A binder for this site has to grip a mostly helical surface on which aromatic and aliphatic side chains lie among charged ones. It must cover the oily groups without stranding a charge or a hydrogen-bonding group. The target is the retrovirus-related Pol polyprotein from transposon TNT 1-94 of flowering plants (Mesangiospermae), possibly just one domain of it, and the binder is a 124-residue nanobody. Nothing here has been measured: every structure and every effect on binding is a prediction.

Target sequence: MKVKYQGNTRVKRAQLQALRKEFEILQMKHGESVSDYFARTLTFVNKLKANGEDKGNTGVVEKILRSMTPKFNYIVCSIEESKDTSTMTIDELQSNLLVHEQRMGPDSEEEQALKVSTG

Starting nanobody: QVQLQESGGGLEQAGDSLRLSCAASGLTDNVLVDGWFRQAPGKEREFVAYISLRRGSTYYTNSVKGRFTISRDNAKNTVYLQMNSLKPEDTAVYYCARIVKVVSGGSISLYDYWGQGTQVTVSS

Predicted complex (target, then binder):
């Protein structure tokens, strides 16, 4: 149990503050896949939760949406227009983004080697 | 049975204007956003512009901002892309797209529908 090993309140607060800072600056990288972006984000969400801070489903969904590269602006706008971000699960969000990502690539199995610039 | 059909593509000279139309048939409920994308040969499909249905908000990629205007005629279920001050780098197949929200069994899905594309070629 992580709580058992985190009994010192001062140490726990310092760890949490560091994790909050890293989560705040986390953004989708240029050329990063949706899957890798979600994996990195959820790693920090789980670390925050283990240290006493639960961002909640909606908090995570909103962080993901606001920190995506401009390449995804169309799907991000669509999700925000749906007014369902408070009820959308993280899994539903990932599924929707993966479908859009697939549509953006060439139809060939050799996905583009070219780096797509962010605006 | 949603179908999107682009029209209005053609061969133009740099500096000219062209208007693309996208007529939609089928699903008109739960439409969230209409958009335009373009794809040059061998390149990834590129976002160009979108218009949201409910708010009418528009957004443009930087390379077309100030030159292109997206608009929508709800009565005709048609979205337009007015392309002014055309450049050779605007040469591409242009696709219209539509996103619809579907709720099933407590799950939320966004479905995108795409047209077949219309060729725009801009010579210098």
């Amino acid at each position: 149990m992580k709580v058992k090993y985190q009994g010192n309140t001062r140490v726990k607060r310092a760890q949490l503050q560091a994790l909050r800072k890293e989560f705040e600056i986390l953004q989708m990288k240029h050329g990063e896949s949706v899957s890798d972006y979600f994996a990195r984000t959820l790693t920090f969400v789980n670390k925050l939760k283990a240290n006493g801070e639960d961002k909640g489903n909606t908090g995570v969904v909103e962080k993901i949406l606001r920190s995506m590269t401009p390449k995804f602006n169309y799907i991000v706008c669509s999700i925000e227009e749906s007014k369902d971000t408070s009820t959308m699960t993280i899994d539903e969000l990932q599924s929707n983004l993966l479908v859009h990502e697939q549509r953006m690539g060439p139809d060939s199995e050799e996905e583009q080697a070219l780096k797509v610039s962010t605006g | 049975q949603v179908q999107l059909q682009e029209s209005g593509g053609g061969l133009e000279q740099a500096g000219d204007s062209l208007r693309l139309s996208c007529a939609a048939s089928g699903l008109t409920d739960n439409v969230l956003v209409d958009g335009w994308f373009r794809q040059a040969p061998g390149k990834e499909r590129e976002f160009v512009a979108y218009i949201s249905l409910r708010r009418g908000s528009t957004y443009y990629t930087n390379s077309v901002k100030g030159r292109f205007t997206i608009s929508r005629d709800n009565a005709k279920n048609t979205v337009y892309l007015q392309m002014n001050s055309l450049k050779p780098e605007d040469t591409a197949v242009y696709y219209c797209a539509r996103i619809v929200k579907v709720v099933s069994g407590g799950s939320i899905s966004l479905y995108d529908y795409w047209g077949q594309g219309t060729q725009v070629t801009v010579s210098s």

Numbering runs sequentially along each chain and follows no antibody scheme. At the start, the binder's three variable loops (CDR1, CDR2 and CDR3) and part of its framework meet the target between K71 and M104. Each trial makes swaps in the reference, the best binder so far, which is initially the starting nanobody.

## Trial 1: L32R, R54S and Y59F

Binder L32 rests on target E81 and S82, binder R54 lies near the like charge of target K83, and binder Y59 hydrogen-bonds to target N73. What is predicted to follow from these three swaps is impaired binding. The variant has no reliable pose, so its contacts are unknown and no single swap can be blamed.

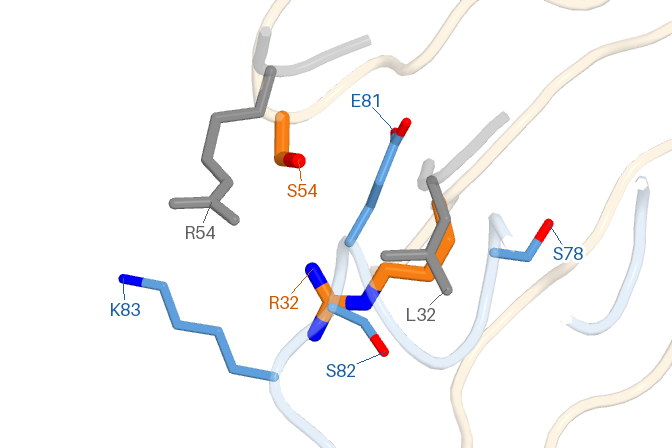
L32R and R54S are shown near target S78, E81, S82 and K83, with old side chains in gray, new ones in orange and target residues in blue. Only one of the repeated predictions is pictured each time, with dashes for its possible hydrogen bonds; only those that persist from model to model count as bonds in the text.

## Trial 2: V33Y and S107N

Binder V33 sits against target Y74, C77 and S78, while binder S107 only grazes target E92. The two swaps are predicted to reduce affinity sharply. No dependable pose emerges. A tyrosine ring may be too large for the space valine occupies, though that swap is not tested alone.

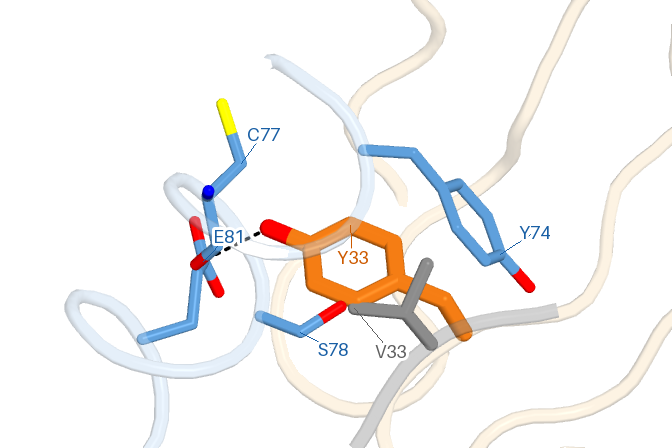
V33Y is shown with target Y74, C77, S78 and E81.

## Trial 3: L110Y and D112L

In CDR3, L110 touches target I79 and N96, and D112 forms a salt bridge with target R103. Carrying both swaps, the nanobody is predicted to be a stronger binder, and it becomes the reference.

Binder Y110 keeps a backbone hydrogen bond to target N96, extends its packing to I75 and M88, and hydrogen-bonds to S82 and D84. Tyrosine plausibly suits this mixed patch by offering both a ring and a hydroxyl. Binder L112 gives up the salt bridge but lies against target Y74, R103 and M104. The backbones of binder V33 and G35 gain hydrogen bonds to target Y74, while binder Y59 leaves target N73. The two swaps share the credit.

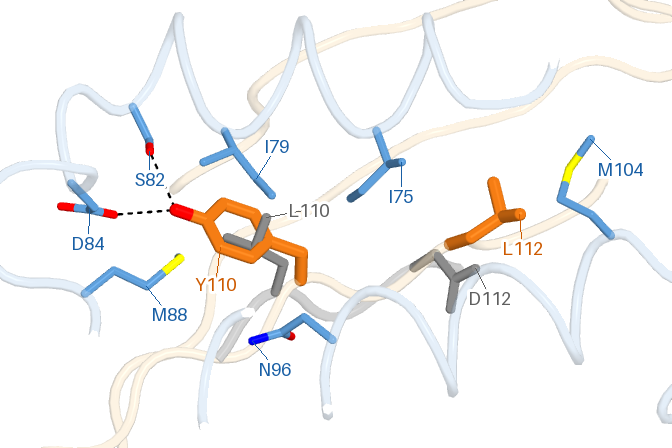
L110Y and D112L are shown with target I75, I79, S82, D84, M88, N96 and M104.

## Trial 4: K101R and S109N

Binder K101 forms a salt bridge with target D84, and binder S109 brushes target N96. This variant is predicted to bind more avidly than the reference, and both swaps are kept. R101 retains the bridge and also packs against D84, whereas N109 remains peripheral. Arginine's broad, flat guanidinium may fit the carboxylate better, but the pair is not separated.

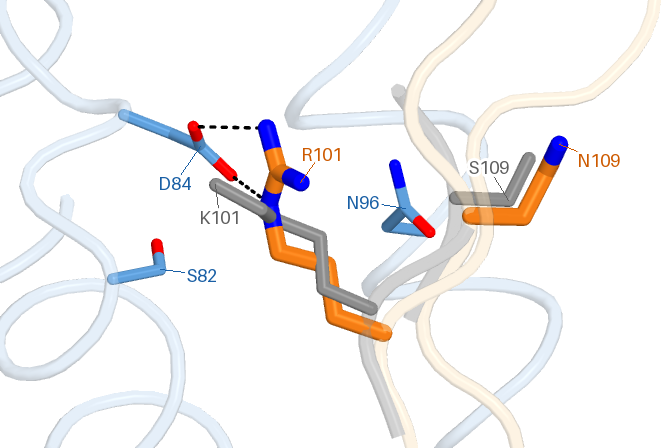
K101R and S109N are shown with target S82, D84 and N96.

## Trial 5: R54K and R101Y

Binder R54 now engages both the backbone and the charge of target E81, and binder R101 pairs with target D84. When these swaps enter the reference, predicted binding is greatly weakened. The pose becomes uncertain. Tyrosine cannot form the salt bridge to D84, which is a likely cost, and the lysine may add another.

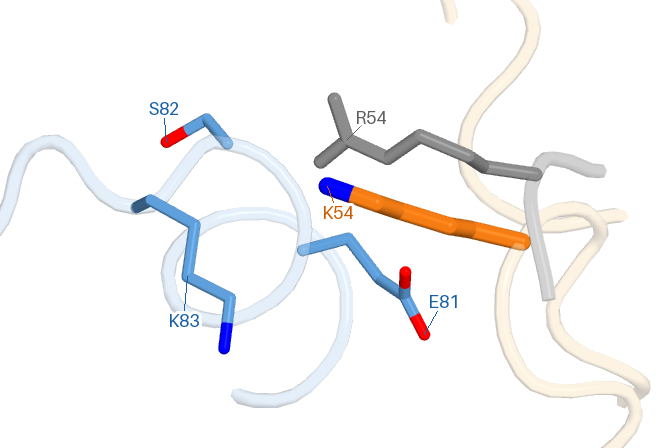
R54K is shown with target E81, S82 and K83.

## Trial 6: S52T

In CDR2, S52 touches target E81 and hydrogen-bonds to it. The computed consequence of threonine here is no net effect, and the reference stands. T52 keeps the contact but loses the hydrogen bond, while binder R54 gains a backbone hydrogen bond to E81. The two changes may offset each other.

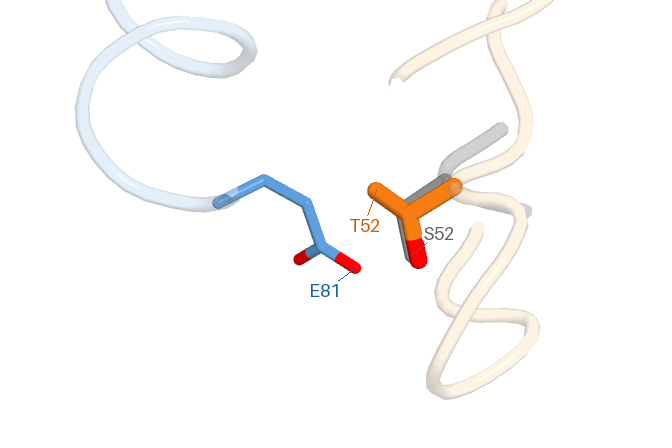
S52T is shown with target E81.

## Trial 7: Y50L and A97G

Binder Y50 lies against target Y74 and C77, and binder A97 both touches Y74 and hydrogen-bonds to it through the backbone. Together the swaps reduce predicted affinity. L50 reaches the same partners, but G97 scarcely meets Y74. Binder V33 also loses its hydrogen bond to that tyrosine, and binder L112 leaves target M104. Although binder F47 gains contact with target N73 and Y74, the smaller side chains probably loosen the enclosure around Y74.

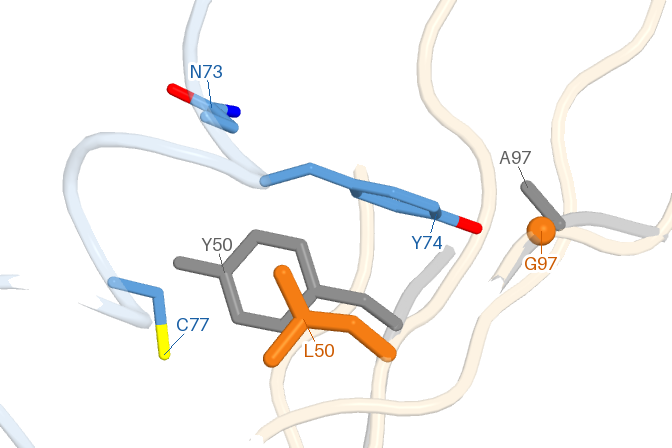
Y50L and A97G are shown with target N73, Y74 and C77.

## Trial 8: I99Q, S107H and L112Y

Binder I99 covers target Y74, I75 and S78, binder L112 covers target Y74, R103 and M104, and binder S107 skims target E92. With these swaps the nanobody is expected to be a far weaker binder. No trustworthy pose is found. Replacing two aliphatic neighbours of Y74, one with an amide and one with a bulky ring, may spoil the fit.

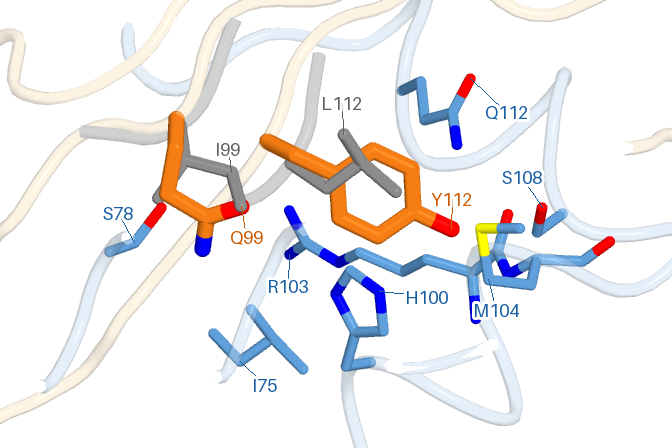
L112Y and I99Q are shown with the variant laid onto the earlier design's pose, beside target I75, S78, H100, R103, M104, S108 and Q112.

## Trial 9: D34Q and R55L

Binder D34 and R55 make only marginal contact here, with target Y74 and E81 respectively. The variant is predicted to bind less avidly than the reference. Q34 stays marginal, and L55 settles against E81 while binder S52 loses its packing there. Leucine may be a poor neighbour for a carboxylate, but the contacts do not settle the cause.

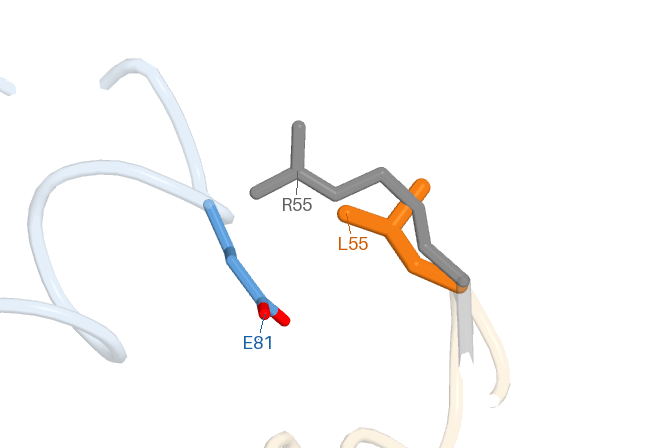
R55L is shown with target E81.

## Trial 10: R101E

This swap reverses the charge of binder R101, the salt-bridge partner of target D84. Once it is introduced, predicted binding is severely weakened. E101 hydrogen-bonds to target S82 instead, binder I108 loses its packing on D84, and binder Y110 loses its hydrogen bond to it. Because the swap is made alone, it is good evidence that charge matters here: repulsion between the two carboxylates probably disturbs the neighbouring contacts too.

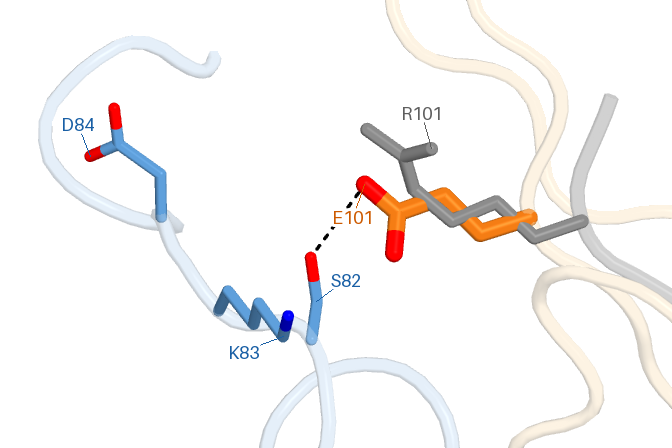
R101E is shown with target S82, K83 and D84.

## Trial 11: L32M

In CDR1, L32 now touches target S78 and S82. Changing it to methionine has essentially no net effect on predicted binding, so leucine stays. M32 touches only S82, and binder Y110 loses its packing against that serine. The position seems to tolerate a different nonpolar shape of similar size.

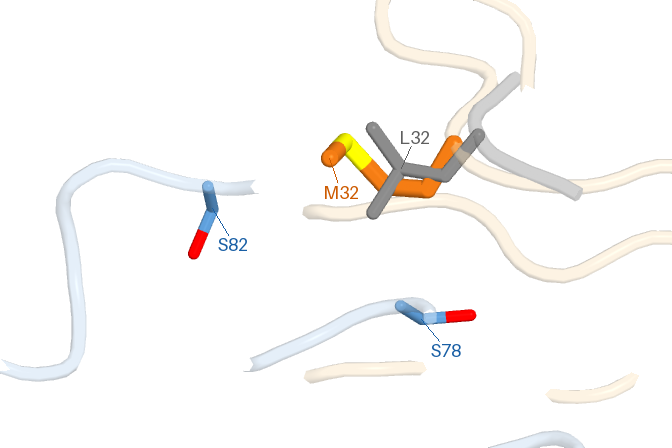
L32M is shown with target S78 and S82.

## Trial 12: Y110V

Binder Y110 spans target I75, S78, I79, S82, M88 and N96 and hydrogen-bonds to S82 and D84. The valine substitution reduces predicted affinity drastically, and no well-defined pose remains. Valine is short and lacks a hydroxyl, so it presumably neither fills the patch nor satisfies its polar edge. This single swap shows how much the reference depends on Y110.

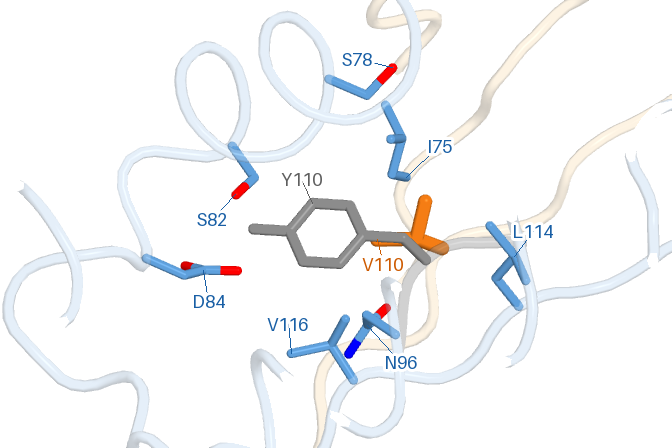
Y110V is shown with target I75, S78, S82, D84, N96, L114 and V116.

## Trial 13: Y111I

Binder Y111 has no consistent contact with the target. Carrying isoleucine there, the nanobody is modelled as a stronger binder, and it becomes the reference. I111 only brushes target R103, too little to explain the gain. Elsewhere, binder R54 draws closer to target E81, and binder Y110 trades packing on target S82 for D84. The effect may be indirect, through the shape of CDR3.

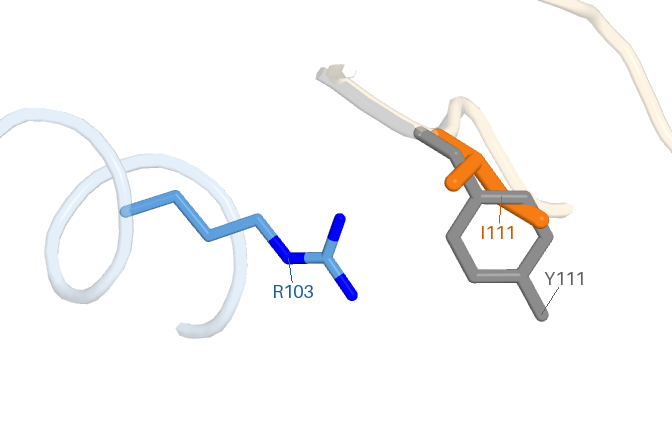
Y111I is shown with target R103.

## Trial 14: S107F and N109D

Binder S107 and N109 lie at the fringe, lightly touching target E92 and N96 respectively. The variant is expected to bind less avidly than the reference. F107 gains contact with target E92 and S95, and D109 stays at the fringe. However, binder W114 loses its hydrogen bond to the backbone of target R103, and binder R54 and Y110 each lose some packing. These losses may outweigh the added contact, and a new negative charge near target E92 could also be costly.

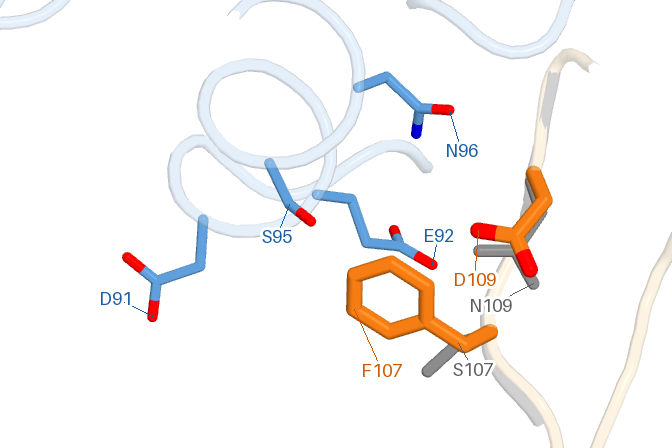
S107F and N109D are shown with target D91, E92, S95 and N96.

## Trial 15: L32I, S52T and Y59V

Binder L32 touches target S78 and S82, binder S52 touches target E81, and binder Y59 has no stable partner. When all three are swapped, predicted binding is improved, and all three are carried forward.

I32 keeps only S78, T52 stays on E81, and V59 remains out of contact. Binder I108 gains packing on target M88, and binder Y110 on target S78 and S82, while binder R54 eases away from E81. S52T was neutral alone in an earlier reference, so the other swaps or the combination may be responsible, perhaps by seating CDR3 more closely.

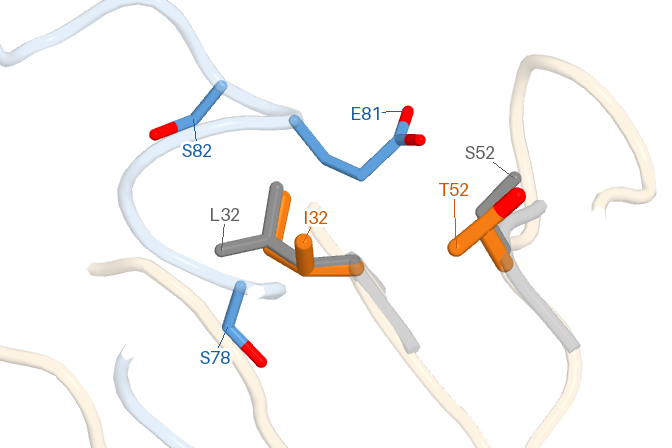
L32I and S52T are shown with target S78, E81 and S82.

## Trial 16: D34T, R55Y and R101N

Binder D34 grazes target Y74. Binder R55 now forms a salt bridge with target E81, near target K83, and binder R101 forms one with target D84. What follows the three swaps is a large predicted impairment. T34 stays marginal, Y55 lies against E81 with a backbone hydrogen bond, and N101 hydrogen-bonds to D84. Neutral contacts apparently do not make up for two lost salt bridges, in keeping with the earlier results at position 101.

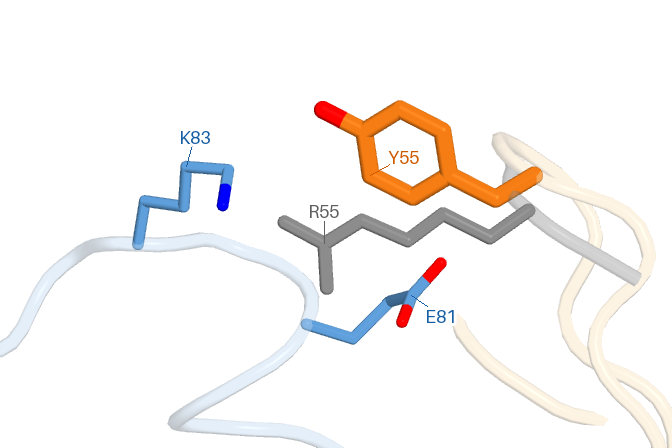
R55Y is shown with target E81 and K83.

## Trial 17: G106L, I108T and Y110I

Binder G106 skims target E92, binder I108 rests on target D84 and M88, and binder Y110 fills the patch bounded by target I75, D84 and N96. These substitutions strongly reduce predicted affinity. No convincing pose results. As with valine, losing the ring and hydroxyl at 110 could be enough, so little is learned about the other two swaps.

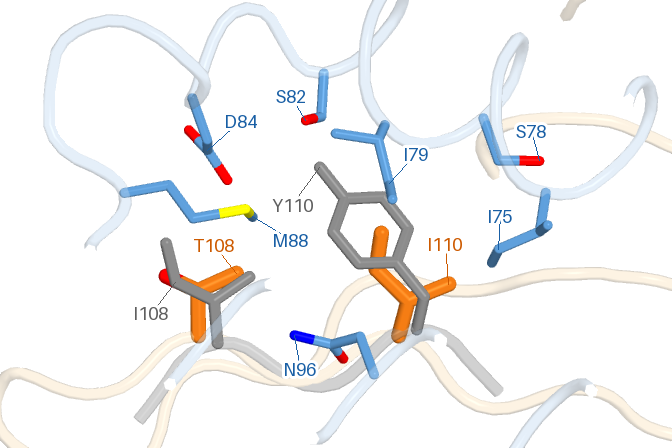
Y110I and I108T are shown with target I75, S78, I79, S82, D84, M88 and N96.

## Trial 18: V33Q, I99T and I111Y

Binder V33 and I99 both lie against target Y74, with I99 also reaching target I75 and S78, and binder I111 brushes target R103. With these swaps the nanobody is predicted to be a much weaker binder than the reference.

Q33 adds hydrogen bonds to target Y74 and S78, and T99 adds one to Y74 but loses I75. Y111 has no steady partner. Binder G35 loses its hydrogen bond to Y74, and binder L112 leaves target M104. The new polar contacts may not repay the cost of shedding water, although undoing the favorable Y111I swap probably contributes as well.

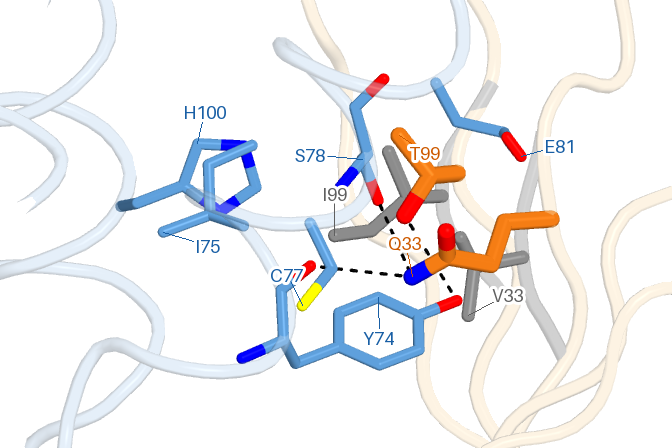
V33Q and I99T are shown with target Y74, I75, C77, S78, E81 and H100.

## What the target asks of a binder

The best design is the reference from trial 15, carrying L32I, S52T, Y59V, K101R, S109N, L110Y, Y111I and D112L. It is predicted to bind far better than the starting nanobody, with a confidently modelled interface.

Final sequence: QVQLQESGGGLEQAGDSLRLSCAASGLTDNVIVDGWFRQAPGKEREFVAYITLRRGSTVYTNSVKGRFTISRDNAKNTVYLQMNSLKPEDTAVYYCARIVRVVSGGSINYILYWGQGTQVTVSS

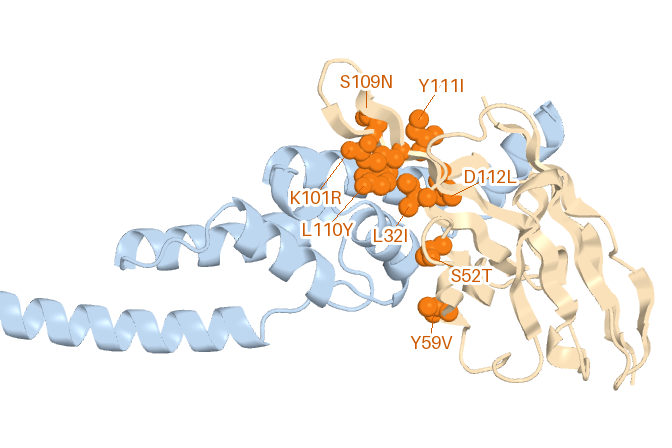
The final complex is shown with the target in pale blue, the binder in pale orange and the side chains that differ from the start as orange spheres.

The predictions favor a close, largely nonpolar enclosure for target Y74, built from binder V33, F37, Y50, A97, I99 and L112, with backbone hydrogen bonds from positions 33, 35 and 97. They favor tyrosine at binder position 110, which covers target I75, I79 and M88 while hydrogen-bonding to S82 and D84. Beside it, binder I108 adds packing and backbone bonds to target E92 and N96. Binder position 101 calls for a positive charge facing target D84, with arginine in the best design. Arginine at binder position 55 appears to suit target E81, though it is never tested alone.

There is more latitude at binder position 32, which accepts leucine, methionine or isoleucine, and at 52, which accepts serine or threonine. Isoleucine is preferred to tyrosine at 111 despite making little contact.

The predictions argue most clearly against an acid at binder position 101 and a short aliphatic side chain at 110. Less certainly, since those swaps came in groups, they disfavor neutral residues at 101, polar or bulky replacements around target Y74, and trimming the side chains that enclose it.